The target is a response regulator from Geobacteraceae, possibly a single domain of it.

Target sequence: MPEKTILIVDDEEMIRDVSAAMLEELGFATLAAANGPEAIRIFRDKGDGIAGVLLDMSMPIMDGIAVFKELRRIRPDVRVILASGYSEREVAESFGEVGVDGFVQKPFNLESLSAAVRRVVAPGDDMNA

Starting nanobody, numbered sequentially along the chain: QVQLVESGGGLVQAGGSLRLSCAASGITIGGLAIGWYRQAPGKERELVAGIILRFDRTYYADSVKGRFTISRDNAKNTVYLQMNSLKPEDTAVYYCAALNLENLSAAYWGQGTQVTVSS

All structures and effects on binding described here are computed predictions, not measurements.

The first step puts Gly31Asp, Phe55Tyr and Asn103Ala on the binder, and predicted affinity increases over the starting design. In CDR2, Tyr55 rests on target Leu110 as the phenylalanine did, while in CDR3 the shorter Ala103 loosens the contact with target Pro107. Position 31 has no stable contact either way. These small changes do not explain the gain, but all three mutations carry forward.

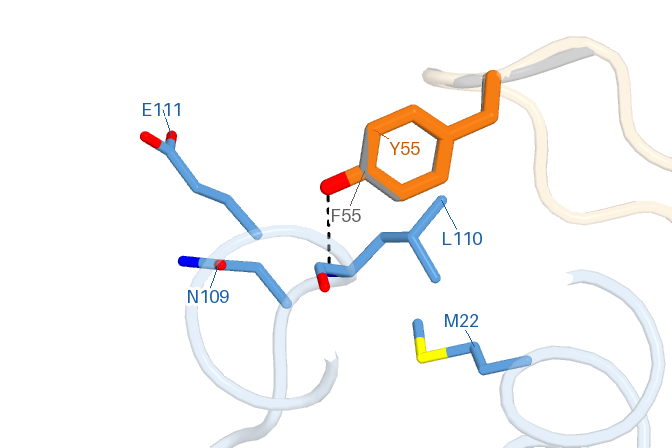
Phe55Tyr near target Met22, Leu110 and Glu111, with the old binder laid onto the new pose, the old side chain gray, the new one orange and target residues blue. Throughout, dashed lines are the polar contacts of just the one model drawn; only those that persist from model to model count as bonds in the text.

Ala33Asn with Ala98Gly makes for a far worse predicted binder than the best design so far, and both are dropped. Ala33 lay against target Val18, and Ala98 grazed target Met14. The variant cannot be placed reliably, so a polar amide near Val18 and a looser backbone at 98 are only possible causes.

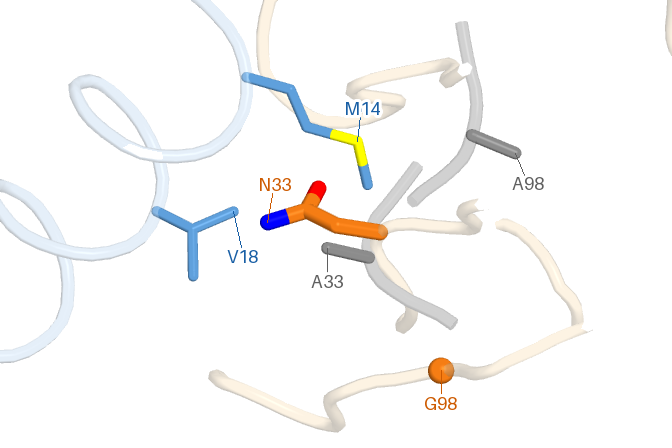
Ala33Asn and Ala98Gly with target Met14 and Val18.

Leu104Val and Ser105Gly are expected to make the binder superior to the best design so far. Leu104 had only brushed target Lys106 and Pro107, whereas Val104 sits against target Val18 and Phe108 and forms a backbone hydrogen bond with the latter. Gly105 skims the target and may give CDR3 the freedom to settle there. Both mutations are kept, although binder Tyr37 loses its hydrogen bond to target Asp17.

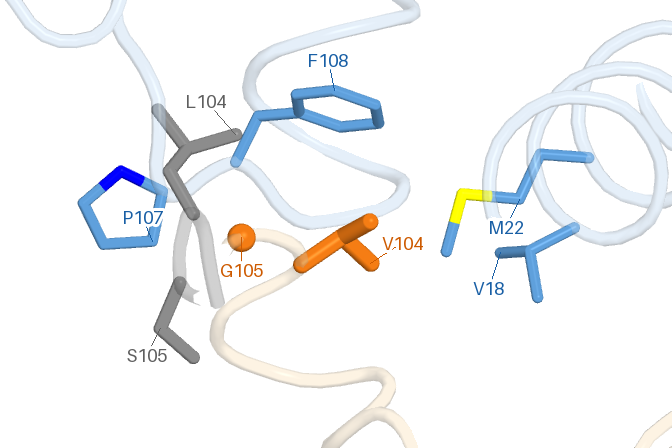
Leu104Val and Ser105Gly with target Val18, Met22, Pro107 and Phe108, the old binder laid onto the new pose.

With Leu99Arg and Leu101Met, modelled binding worsens sharply, and neither is kept. Leu99 covered target Met14, Ile15 and Val18. Arg99 gains a salt bridge to target Glu12 but retains only Ile15 of that group, while Met101 preserves the leucine's contacts with target Val18 and Met22. Placing a charge over a hydrophobic patch is the likelier cost, though the pair cannot be separated.

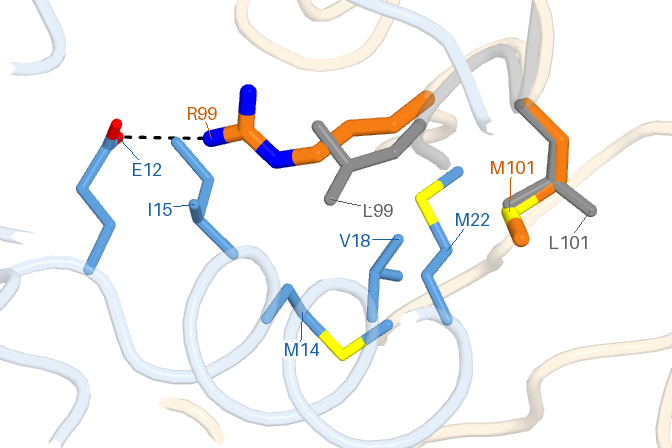
Leu99Arg and Leu101Met with target Glu12, Met14, Ile15, Val18 and Met22.

The next step tries Arg57Tyr and Leu101Gln, and predicted affinity falls far below the best design so far. Tyr57 trades salt bridges with target Glu24 and Glu25 for a hydrogen bond to the backbone of target Ala21. The pose shifts, and Gln101 leaves target Val18 and Met22 for Pro107, perhaps because an amide suits that nonpolar pair poorly. Both mutations are discarded.

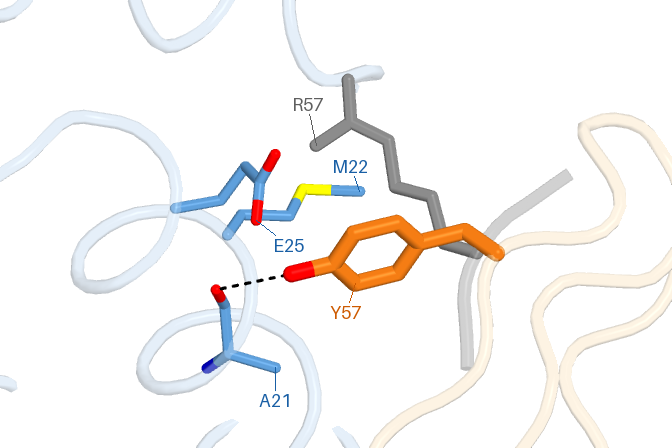
Arg57Tyr with target Ala21, Met22 and Glu25, the old binder laid onto the new pose.

Leu99Phe and Ala103Leu make for a much poorer binder in the prediction and are set aside. Phe99 still meets target Met14 and Ile15 but loses Val18, while Leu103 lies on target Pro107 as the alanine did. A rigid ring may fit poorly at 99, which would mean that hydrophobicity alone is not enough there.

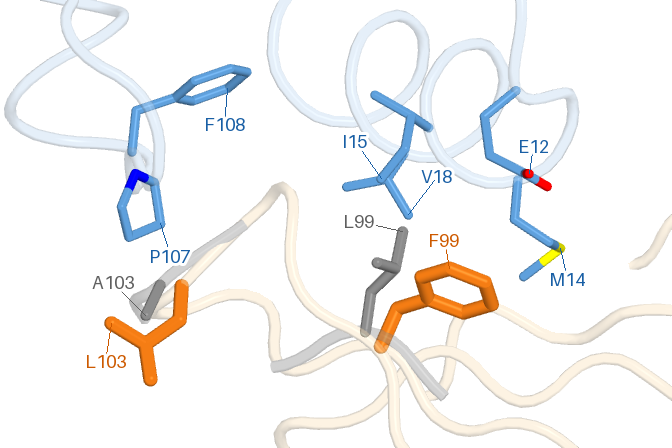
Leu99Phe and Ala103Leu with target Met14, Ile15, Val18 and Pro107.

Gly30Arg and Tyr55Phe are predicted to leave the binder inferior to the best design so far. Neither residue at 30 engages the target steadily. Phe55 keeps target Met22 and Glu25 and adds Ala21 and Leu110, but binder Ile52 and Leu101 both come off target Val18. That loss may outweigh the ring's wider reach, and the pair is dropped.

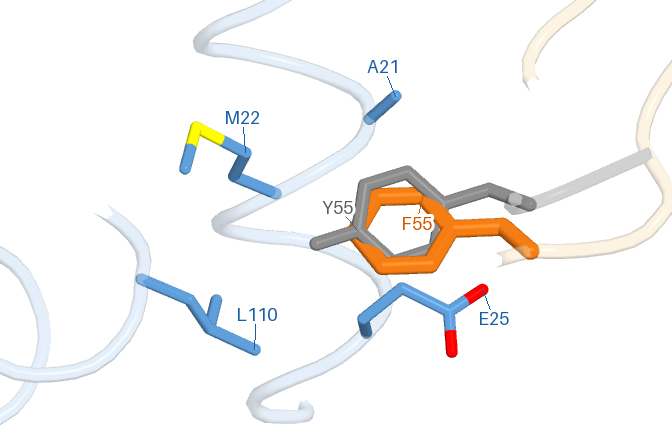
Tyr55Phe with target Ala21, Met22, Glu25 and Leu110.

When Tyr55Phe is paired with Tyr59Trp, computed binding worsens. Phe55 again adds target Ala21, and Trp59 lies against target Asp17 and hydrogen-bonds to it, where Tyr59 only grazed target Glu13. Binder Glu102 loses its hydrogen bond to target Asn109. Two setbacks sharing Phe55 suggest that the tyrosine hydroxyl is useful, although neither isolates it. Both tyrosines stay.

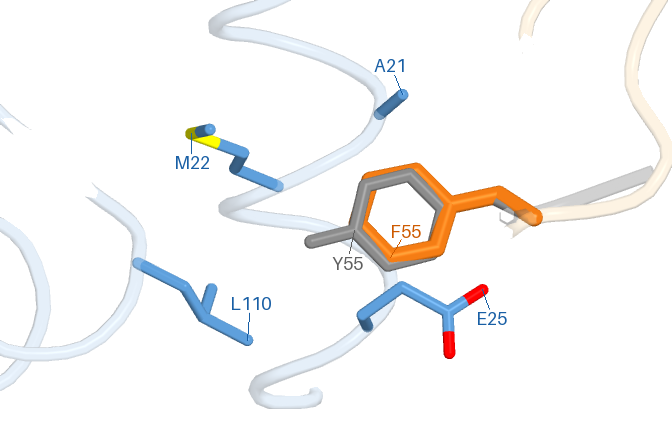
Tyr55Phe beside target Ala21, Met22, Glu25 and Leu110.

With Arg57Ser and Ala103Pro on the binder, predicted affinity drops steeply, and both are rejected. No dependable pose emerges, so the new contacts are unknown. Serine is probably too short to reach target Glu24 and Glu25 as the arginine did, and proline may distort CDR3 where Ala103 met target Pro107.

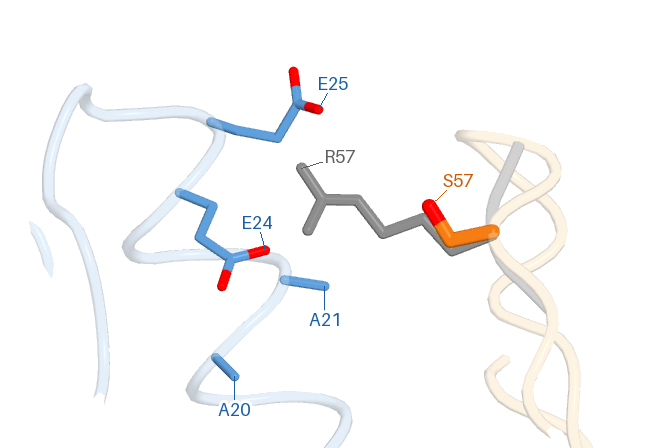
Arg57Ser with target Ala20, Ala21, Glu24 and Glu25, the variant laid onto the earlier design's pose.

Arg57Trp, Ala103Phe and Val104Trp make for a far weaker modelled binder, and none is retained. Trp57 lies along target Ala21, Met22 and Glu25 without the salt bridges, and Phe103 hardly reaches target Pro107. Trp104 contacts target Ile15, Lys106 and Phe108 but gives up the backbone hydrogen bond. The pose shifts, plausibly because the interface cannot accommodate so much added bulk.

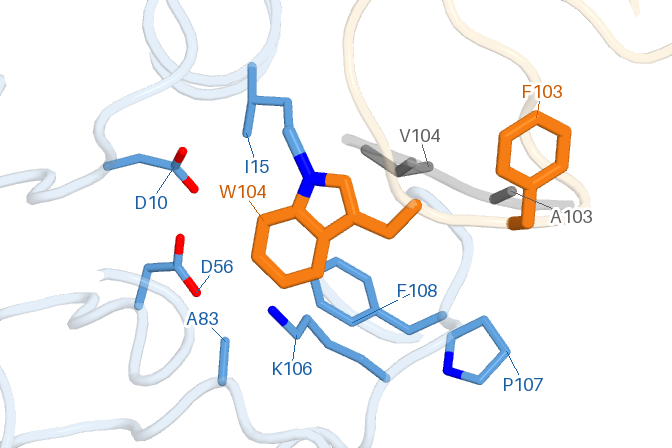
Val104Trp and Ala103Phe with target Ile15, Lys106, Pro107 and Phe108, the old binder laid onto the new pose.

Ile34Tyr and Leu101Phe are expected to make the binder greatly inferior to the best design so far. Position 34 just brushes target Met14 before and after, and Phe101 keeps target Val18 and Met22. Binder Ile52 loses target Val18, and binder Arg57 loses target Ala21. These modest changes do not explain so large a decline. Neither mutation goes forward.

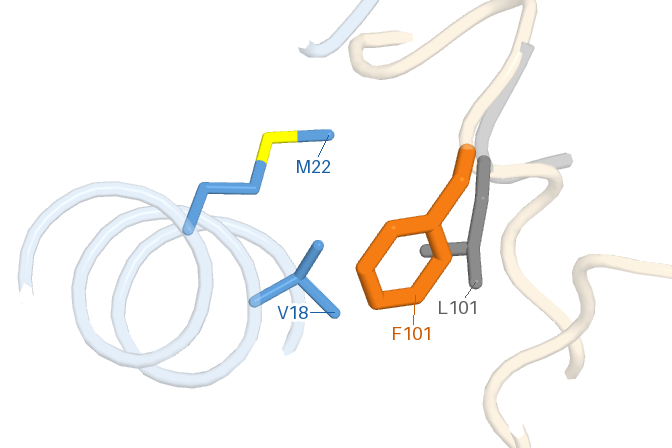
Leu101Phe with target Val18 and Met22.

Predicted binding with Ala33Tyr and Tyr59Val worsens, so both are dropped. Tyr33 presses on target Met14 and Val18, which the alanine scarcely reached, while Val59 loses the tyrosine's faint touch on target Glu13. Binder Tyr55 also comes away from target Met22, so filling space at 33 may disturb the fit nearby.

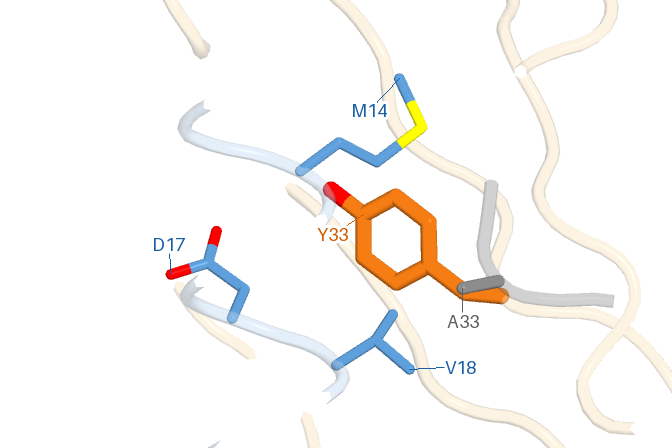
Ala33Tyr with target Met14, Asp17 and Val18.

The next step introduces Tyr55Glu and Val104Ile, and computed affinity decreases relative to the best design so far. Ile104 keeps its backbone bond to target Phe108 and exchanges target Val18 for Ile15 and Met22. Glu55 loses the ring's contacts with target Met22 and Glu25 and finds no lasting replacement, possibly because Glu25 repels it. Neither is adopted.

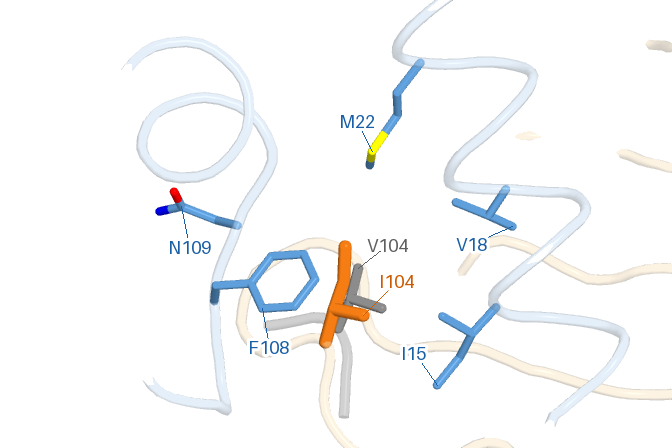
Val104Ile with target Ile15, Val18, Met22 and Phe108.

Tyr55Asn and Leu101Thr make for a much worse predicted binder and are discarded. Asn55 hydrogen-bonds to target Glu25 but no longer covers Met22, and Thr101 keeps target Met22 but loses Val18. Two smaller, more polar side chains probably leave this hydrophobic face of the helix poorly covered.

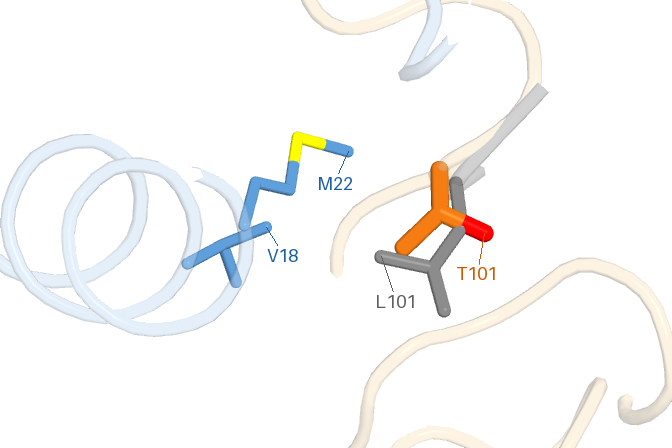
Leu101Thr with target Val18 and Met22.

Leu99Val and Ala107Leu are predicted to make the binder superior to the best design so far. Val99 retains target Met14, Ile15 and Val18, and Leu107 reaches target Glu12, Met14 and Ile15, where the alanine had no stable contact. Binder Val104 adds target Ile15 and Met22, and binder Tyr37 gains a hydrogen bond to target Glu12. The smaller residue at 99 may leave room for the larger one at 107. Both carry forward.

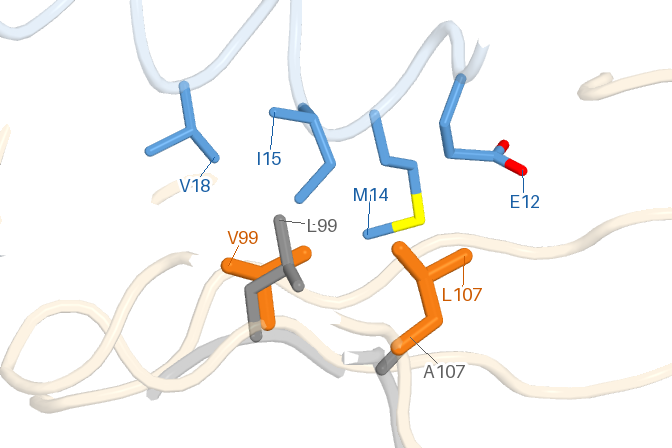
Leu99Val and Ala107Leu with target Glu12, Met14, Ile15 and Val18.

With Gly35Ser, Arg57Glu and Tyr59Glu, modelled binding holds at about the same level. Ser35 firms up a marginal contact with target Met14. Glu57 forfeits the salt bridges and sits near target Glu24, while Glu59 approaches target Glu13 and Asp17. The contacts do not explain why these like charges are tolerated: Ser35 may compensate, or the salt bridges may be worth little. The mutations are not kept.

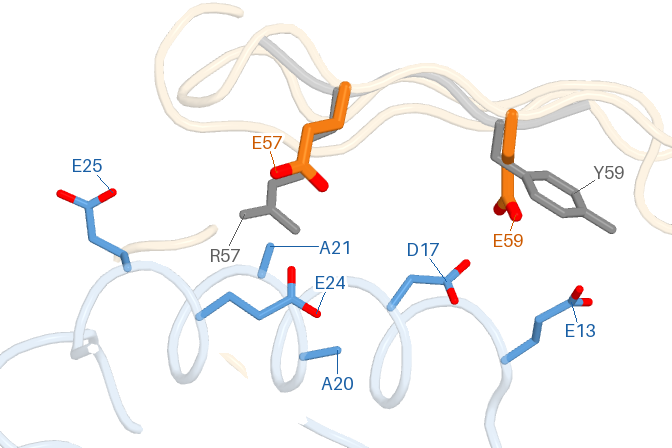
Arg57Glu and Tyr59Glu with target Glu13, Asp17, Glu24 and Glu25.

The best design overall carries Gly31Asp, Phe55Tyr, Leu99Val, Asn103Ala, Leu104Val, Ser105Gly and Ala107Leu. It is predicted to bind far better than the start, with a confidently modelled interface.

Final sequence: QVQLVESGGGLVQAGGSLRLSCAASGITIGDLAIGWYRQAPGKERELVAGIILRYDRTYYADSVKGRFTISRDNAKNTVYLQMNSLKPEDTAVYYCAAVNLEAVGALYWGQGTQVTVSS

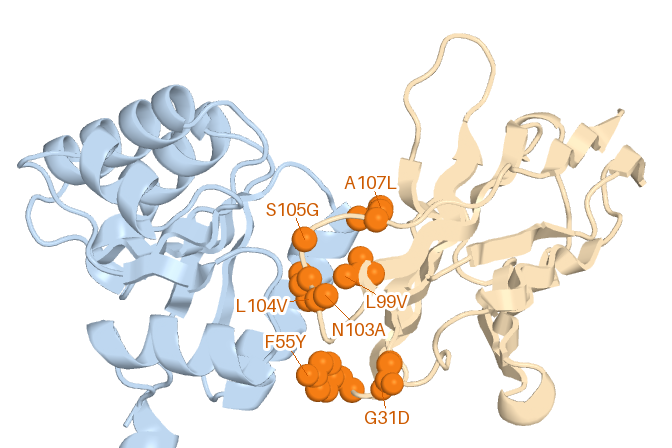
The whole final complex, with the target pale blue, the binder pale orange and the side chains that differ from the start as orange spheres.

The predictions favor close, nonpolar coverage of target Met14, Ile15, Val18 and Met22, supplied here by binder Val99, Leu101, Val104 and Leu107. Val104 also ties the CDR3 backbone to target Phe108, flanked by the small Ala103 and Gly105. Around this core, binder Tyr55 spans target Ala21, Met22 and Glu25, Ile52 meets target Val18, and framework Tyr37 and Leu47 cover target Met14. Binder Arg57 pairs with target Glu24 and Glu25, although a positive charge there does not appear essential.

Because mutations always came in groups, preferences at single positions remain inferences. The predictions favor branched aliphatic side chains at 99, 104 and 107, leucine at 101 and tyrosine at 55. They argue against aromatic bulk at 99, 101, 103 and 104, against arginine at 99, and against short polar or acidic replacements at 55 and polar ones at 101. An extra hydrogen bond or salt bridge is no assurance of better predicted binding, especially when it comes at the expense of the hydrophobic fit.